A binder for this site on CyaY, an iron-sulfur cluster assembly protein from Betaproteobacteria, must cover a β-sheet face of mixed chemistry. Aliphatic side chains and a tryptophan lie among threonines, amides, histidines and charged groups, so the binder has to bury nonpolar surface while leaving the polar groups with partners or access to water.

The target sequence is: MLPDNLSMRAASPAGVVPVPISMNDRDFLLASQTVLDTVRDAFDDSGLGDALLTGNVLTLEFDDGSQIIVNRHEASQEVWVAARAGGFHFRQQDGVWRDTRDQAELMERLAGLISGQAGERFSF

The starting design, a 68-residue minibinder, is: MSKFEKNYKNFSEIFEVIVKSDLSEKSKEILIEEQMKRAEEFAEKNGVSVAELKDKLLKFIKEVEEQQ

Co-folded model of the target and the binder:
Amino acid sequence: MLPDNLSMRAASPAGVVPVPISMNDRDFLLASQTVLDTVRDAFDDSGLGDALLTGNVLTLEFDDGSQIIVNRHEASQEVWVAARAGGFHFRQQDGVWRDTRDQAELMERLAGLISGQAGERFSF
Amino acid sequence: MSKFEKNYKNFSEIFEVIVKSDLSEKSKEILIEEQMKRAEEFAEKNGVSVAELKDKLLKFIKEVEEQQ
Repeated sequence: MLPDNLSMRAASPAGVVPVPISMNDRDFLLASQTVLDTVRDAFDDSGLGDALLTGNVLTLEFDDGSQIIVNRHEASQEVWVAARAGGFHFRQQDGVWRDTRDQAELMERLAGLISGQAGERFSF
Repeated sequence: MSKFEKNYKNFSEIFEVIVKSDLSEKSKEILIEEQMKRAEEFAEKNGVSVAELKDKLLKFIKEVEEQQ
């Protein structure tokens, strides 16, 4: 078993030792996974199309073949959304996922994007 | 619109969003690779030429990248 020998991310020149996930990284992974799972399940339940989650990338496929992508990025600790309307970045602020430009809440913004692209009302 | 044209339009739209984003180049490569797999699968399911769709999408991506 390789020991966890990186206390401050200093690299050892010999042998590869896995770097442990920090508590902040685990919080991000858990919170962002909750977002991906929640969106996938709600979209699948909606009947508007099919959701596919592969690793860090959630793809929402609409009946017309168009898509929305919800992706998580551990390095930046962001959730990124790509839709016909454009790309959106979200970070957690006080336990809430906020758009980095206009502070819109993630699930509210995403419900609007899904609704617009589906041509039907969608809510979580 | 033909199935080919619809597939091309839908994927080219999402590829353009990815390419024009301020994501890192590594993040863009990962997303492009994943979405190209979706495009190939979609083409197979719909009886659309996989080779032709992929070729046109790769050309589109390169054109958008050159505009950056």

All structures and binding effects here are computed rather than measured, and may be mistaken.

The binder meets the sheet with two helices and the loop between them. The first helix reaches target Gln67, Ile69, Ala82 and Arg84, the loop lies by target His73, Trp80 and His89, and the second helix crosses target Thr54, Val57 and Thr59. Each round mutates the incumbent, the best binder so far, and is judged against it.

The first round puts phenylalanine in place of Asp22 and alanine in place of Arg38, and predicted binding is much weaker. In the incumbent, the loop aspartate hydrogen-bonds to target His89, while the second-helix arginine rests against target Leu52. The variant cannot be placed reliably on the target, and either loss could be responsible.

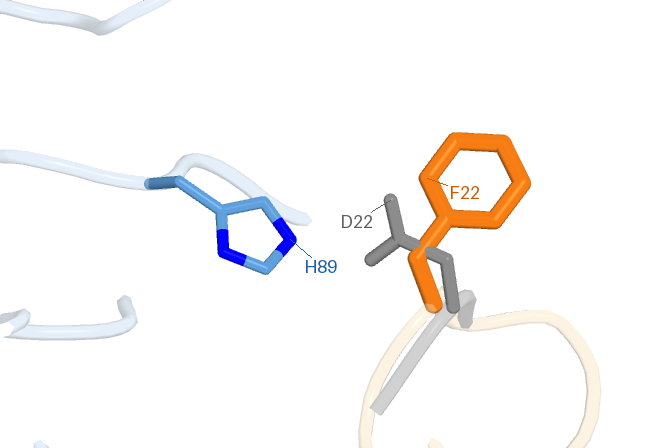
Phenylalanine in place of Asp22, overlaid on the incumbent's pose, with the old side chain gray, the new one orange and target His89 blue. Only one of the repeated predictions is pictured each time, with dashes for its possible hydrogen bonds; the discussion ignores those that don't recur across predictions.

Lysine in place of Glu13, together with methionine in place of Leu31, is computed to be highly unfavorable. Glu13, on the first helix, forms a salt bridge with target Arg84, and Leu31, on the second, contacts target Val57, Asn71 and Trp80. No dependable complex emerges. Repulsion between lysine and arginine is plausible, but cannot be separated from the methionine's effect.

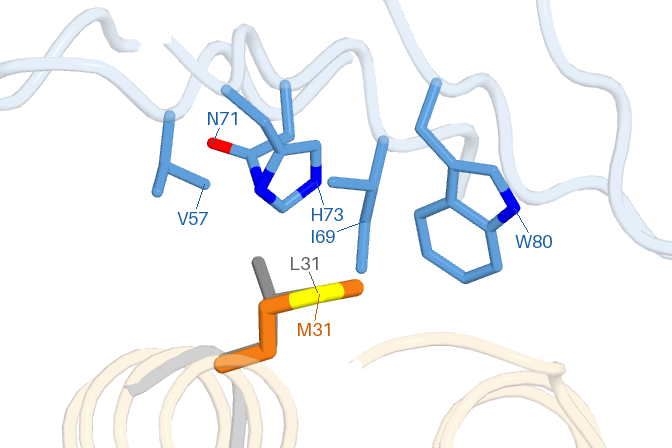
Methionine in place of Leu31, overlaid on the incumbent's pose near target Val57, Asn71 and Trp80.

With serine in place of Leu23 and tryptophan in place of Glu34, predicted affinity decreases sharply. The loop leucine covers target His73 and Trp80, and the second-helix glutamate hydrogen-bonds to target Thr54. Serine offers less nonpolar surface and tryptophan lacks the carboxylate, so either might explain the variant's uncertain placement.

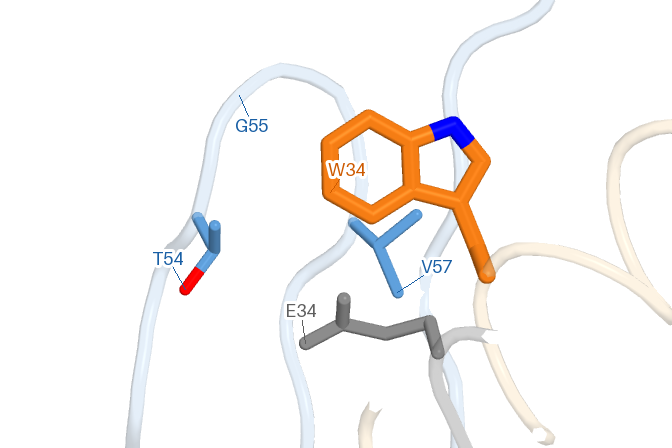
Tryptophan in place of Glu34, beside target Thr54, Gly55 and Val57.

Round four, glycine in place of Ile18, is predicted to be very harmful. This first-helix isoleucine leans on target Trp80, and without it the binding mode is unresolved. Glycine both removes the side chain and makes a helix more flexible, so the cost may involve folding as well as contact.

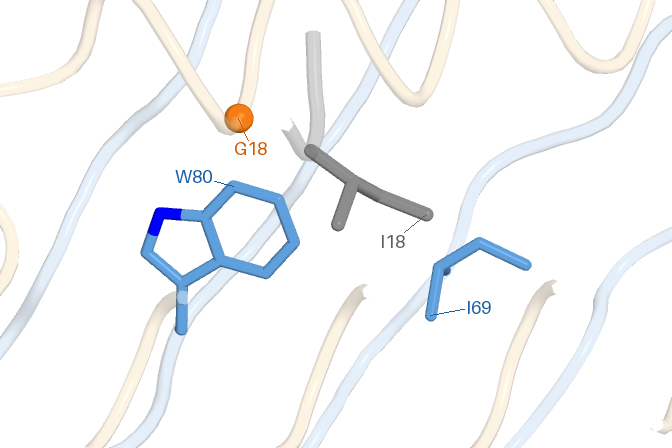
Glycine in place of Ile18, near target Ile69 and Trp80.

For leucine in place of Ile14 with glutamate in place of Asp22, the predicted effect is strongly negative. Ile14 extends from the first helix onto target Ile69 and Ala82, while Asp22 bonds to target His89. Both mutations preserve chemical class, yet no trustworthy arrangement results, suggesting that shape or reach matters at one position or both.

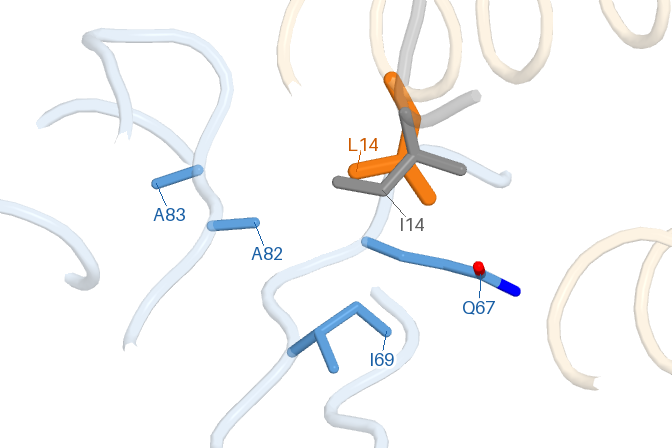
Leucine in place of Ile14, among target Gln67, Ile69, Ala82 and Ala83.

Alanine in place of both Val17 and Phe42 makes predicted binding far weaker. The first-helix valine touches target Trp80, Ala82 and Gly86, and the second-helix phenylalanine lies over target Glu61 and Gly65. Trimming both removes nonpolar surface from separate patches, which may be why the complex becomes ill defined.

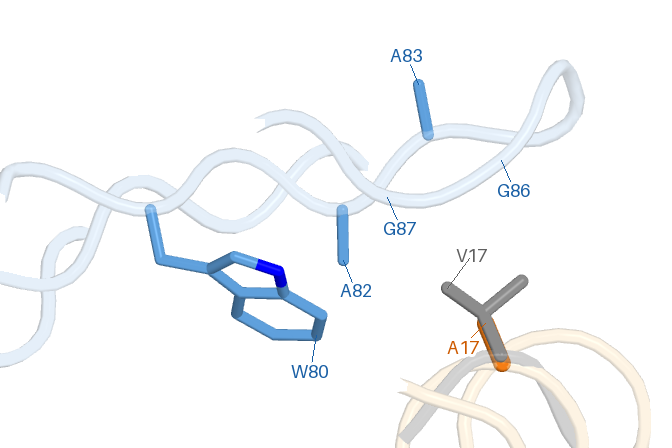
Alanine in place of Val17, overlaid on the incumbent's pose near target Trp80, Ala82 and Gly86.

Round seven combines isoleucine in place of Val17 with valine in place of Leu31, and is computed to be very unfavorable. Although larger than valine, Ile17 only grazes target Trp80 and Ala82. Val31 gives up the leucine's contacts with target Val57, Asn71 and Trp80 and merely brushes Ile69. Hydrophobic character alone is apparently insufficient to preserve the fit.

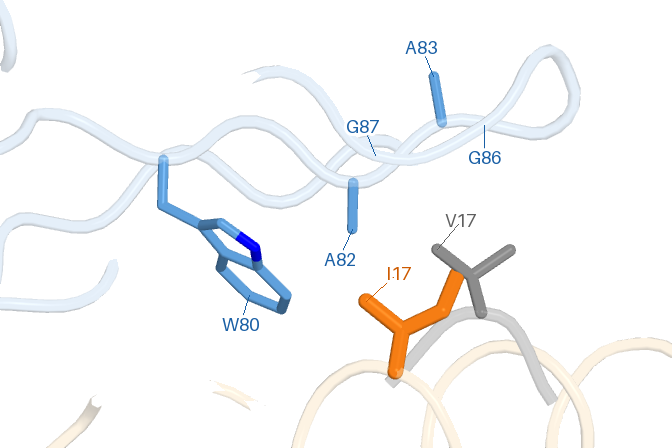
Isoleucine in place of Val17, beside target Trp80, Ala82 and Gly86.

Methionine in place of Val17, on its own, greatly decreases predicted affinity. The valine's contacts with target Trp80, Ala82 and Gly86 give way to an uncertain orientation. The helix probably approaches these small target residues too closely to accommodate a long side chain.

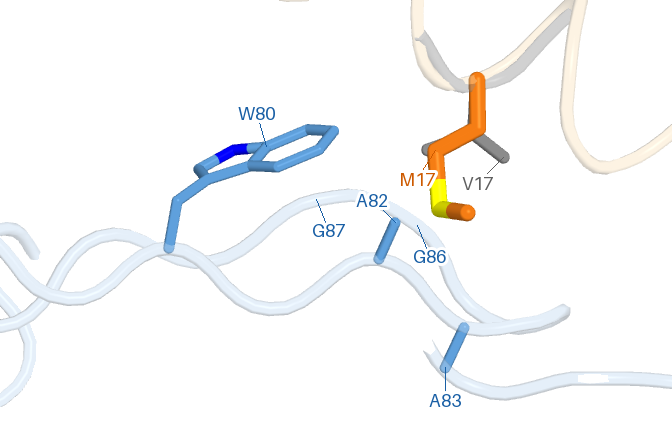
Methionine in place of Val17, overlaid on the incumbent's pose by target Trp80, Ala82 and Gly86.

Methionine in place of Arg38 has a large negative predicted effect. It could in principle mimic the aliphatic part of arginine against target Leu52, but the variant finds no convincing seat. That contact hardly explains the result, though arginine's charge may suit the acidic groups nearby.

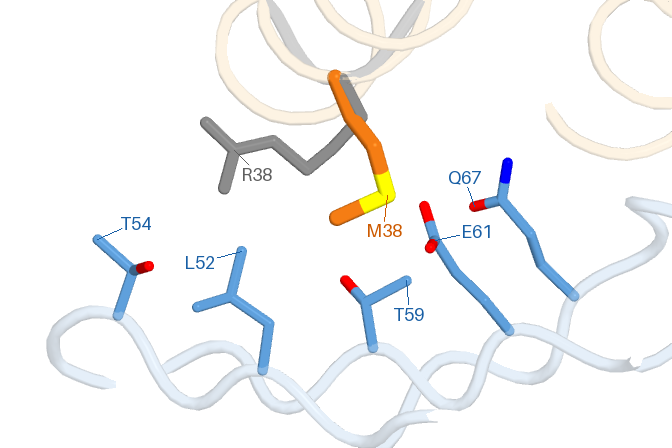
Methionine in place of Arg38, overlaid on the incumbent's pose near target Leu52, Thr59 and Glu61.

In round ten, asparagine in place of Phe11 and leucine in place of Phe42 are together predicted to be very harmful. The first-helix ring lies against target Gln67, and the other against target Glu61 and Gly65. With both gone the interface is unresolved, perhaps because smaller side chains cover this edge of the site poorly.

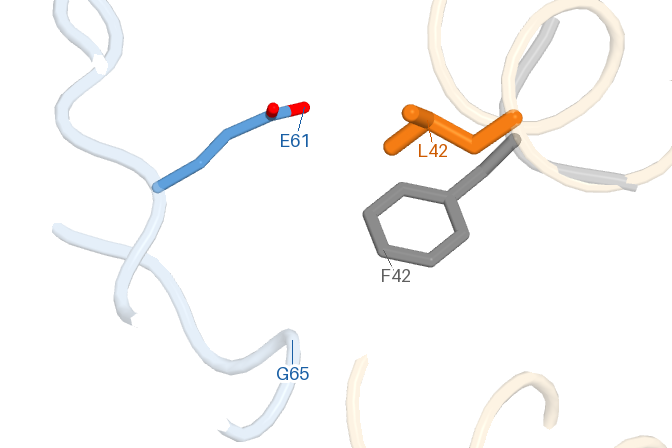
Leucine in place of Phe42, overlaid on the incumbent's pose beside target Glu61 and Gly65.

With tyrosine in place of Phe11, predicted binding is stronger, and the variant becomes the incumbent. Tyrosine rests on target Gln67 just as phenylalanine does, so the contacts do not explain the gain. A ring tipped with a hydroxyl may simply suit these polar surroundings better.

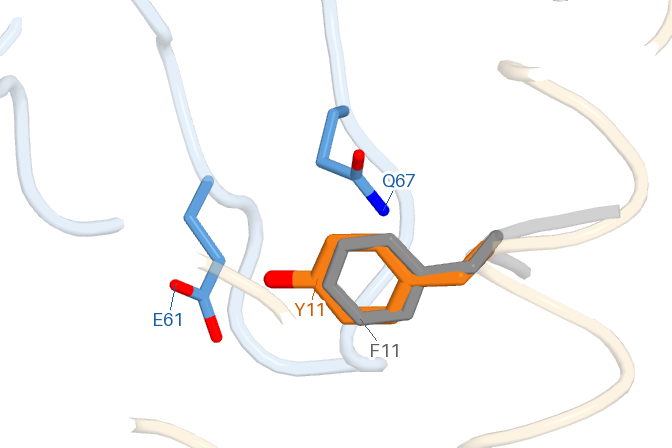
Tyrosine in place of Phe11, beside target Glu61 and Gln67.

On the Tyr11 background, leucine in place of both Asp22 and Gln35 is computed to be strongly unfavorable. Asp22 hydrogen-bonds to target His89, while Gln35, on the second helix, bonds to target Thr59 and touches Ile69. Leucine can supply neither hydrogen bond, a possible reason why no reliable complex is obtained.

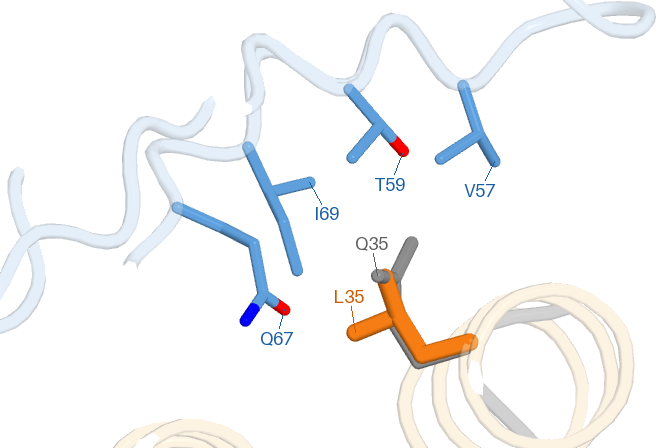
Leucine in place of Gln35, overlaid on the incumbent's pose near target Thr59 and Ile69.

Glutamine in place of Tyr11 with alanine in place of Asp22 decreases predicted affinity steeply. The pair removes the ring against target Gln67 and the hydrogen bond to target His89, leaving the binder's position in doubt. The individual contributions cannot be separated.

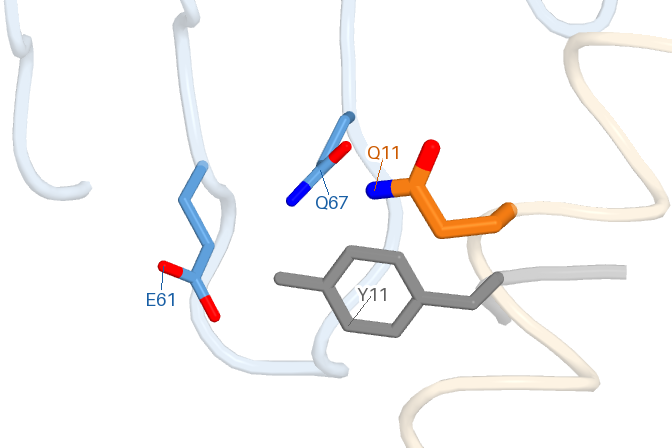
Glutamine in place of Tyr11, beside target Glu61 and Gln67.

Round fourteen puts glutamate in place of Ile14, and predicted binding is much weaker. Isoleucine meets the nonpolar side chains of target Ile69 and Ala82, whereas the variant has no well-supported geometry. A carboxylate here would presumably shed its water without finding a compensating partner.

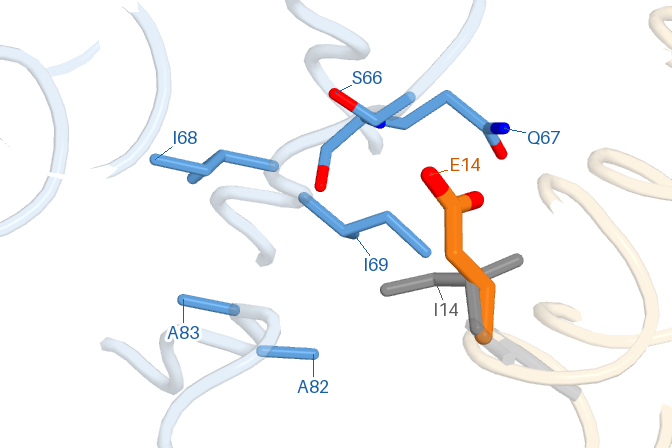
Glutamate in place of Ile14, overlaid on the incumbent's pose among target Gln67, Ile69 and Ala82.

Aspartate in place of Ile14, paired with valine in place of Gln35, is predicted to be severely harmful. Both original residues touch target Ile69, and the glutamine also bonds to target Thr59. The new contacts cannot be trusted, but a buried charge and a lost hydrogen bond are both plausible costs.

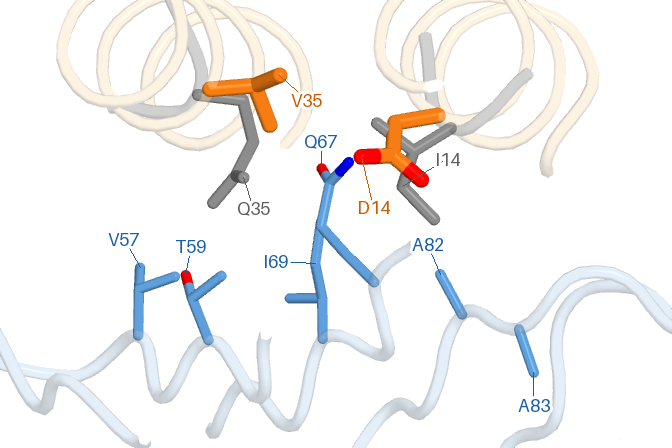
Aspartate in place of Ile14 and valine in place of Gln35, overlaid on the incumbent's pose near target Thr59, Ile69 and Ala82.

For tyrosine in place of Leu31, the predicted effect is large and negative. Leucine fits among target Val57, Asn71 and Trp80, while the tyrosine variant cannot be docked with confidence. The longer, rigid ring probably matches this space poorly.

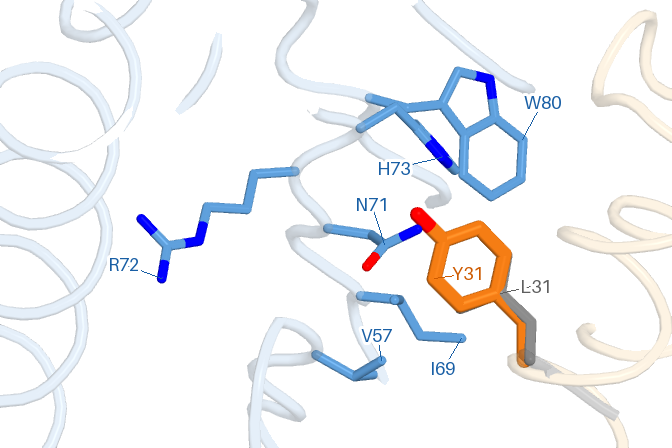
Tyrosine in place of Leu31, overlaid on the incumbent's pose among target Val57, Asn71 and Trp80.

Leucine in place of Ser21 is computed to be highly unfavorable. The small loop serine sits against target Trp80, and its replacement leaves the binding mode undetermined. Although leucine often pairs well with an indole ring, here it may lack room or disturb the loop.

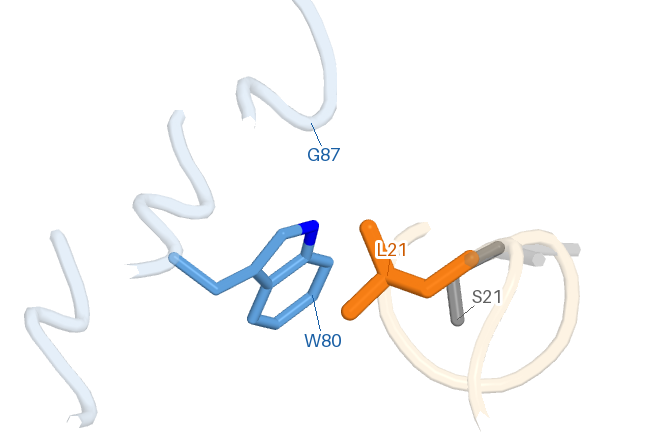
Leucine in place of Ser21, overlaid on the incumbent's pose by target Trp80 and Gly87.

With isoleucine in place of Asn7 and glutamate in place of Ser27, predicted affinity increases, and both mutations are kept. Position 7, on the first helix, makes no persistent target contact before or after. Position 27, on the second, trades a hydrogen bond to target His73 for packing against it. Elsewhere, binder Tyr11 gains a hydrogen bond to target Glu61 and binder Phe42 reaches target Asp64, while binder Ile18 leaves target Trp80. Both new residues favor helices more than those they replace and may adjust the binder's seating, but neither can be credited alone.

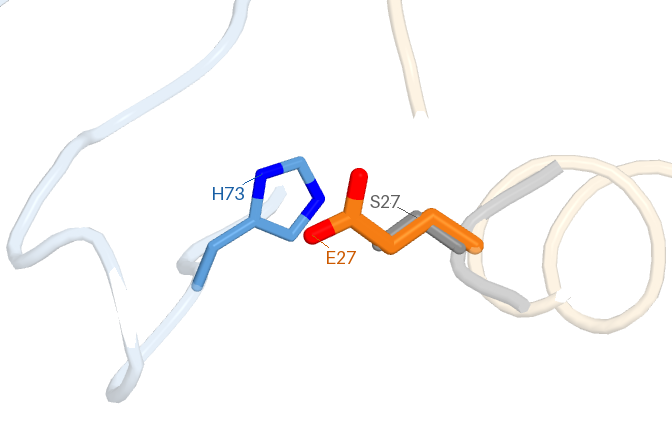
Glutamate in place of Ser27, beside target His73.

The best design overall carries Ile7, Tyr11 and Glu27, and its predicted binding is far stronger than the starting design's, with a confidently modelled interface. Its sequence is: MSKFEKIYKNYSEIFEVIVKSDLSEKEKEILIEEQMKRAEEFAEKNGVSVAELKDKLLKFIKEVEEQQ

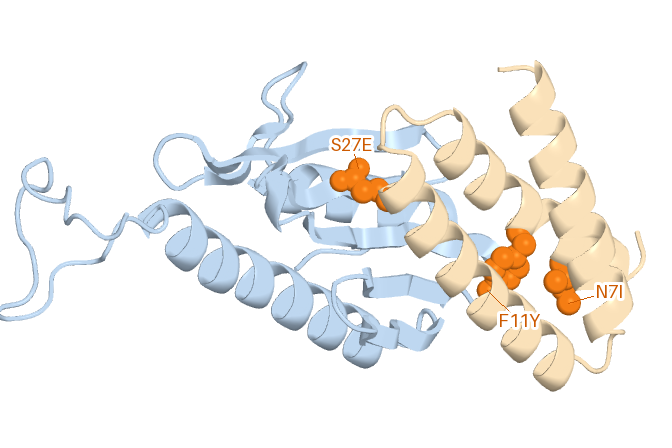
The whole final complex, with the target pale blue, the binder pale orange, and the mutated Ile7, Tyr11 and Glu27 side chains as orange spheres.

The predictions favor a closely fitted aliphatic center: binder Ile14 over target Ile69 and Ala82, compact Val17 against target Ala82 and Gly86, Ile18 on target Ile69, and Leu31 among target Val57, Asn71 and Trp80. Single mutations argue against a negative charge at binder position 14, a long chain at 17, glycine at 18 and a bulky ring at 31. They also favor small serine over leucine at 21, arginine over methionine at 38, and tyrosine over phenylalanine at 11, where the final model engages target Gln67 and Glu61.

Around this center, the favored design matches polar groups. Binder Glu13, Asp22 and Lys45 form salt bridges with target Arg84, Arg101 and Glu61, respectively, and binder Asp22, Glu34 and Gln35 hydrogen-bond to target His89, Thr54 and Thr59. Binder Leu23 and Phe42 cover the edges of the site, and Ile7 and Glu27 are favored as a pair. None of these positions is tested alone, so their individual weights are uncertain. On balance, the predictions favor preserving these polar partners and the shape of the nonpolar center, while seeking gains at the margins of the interface.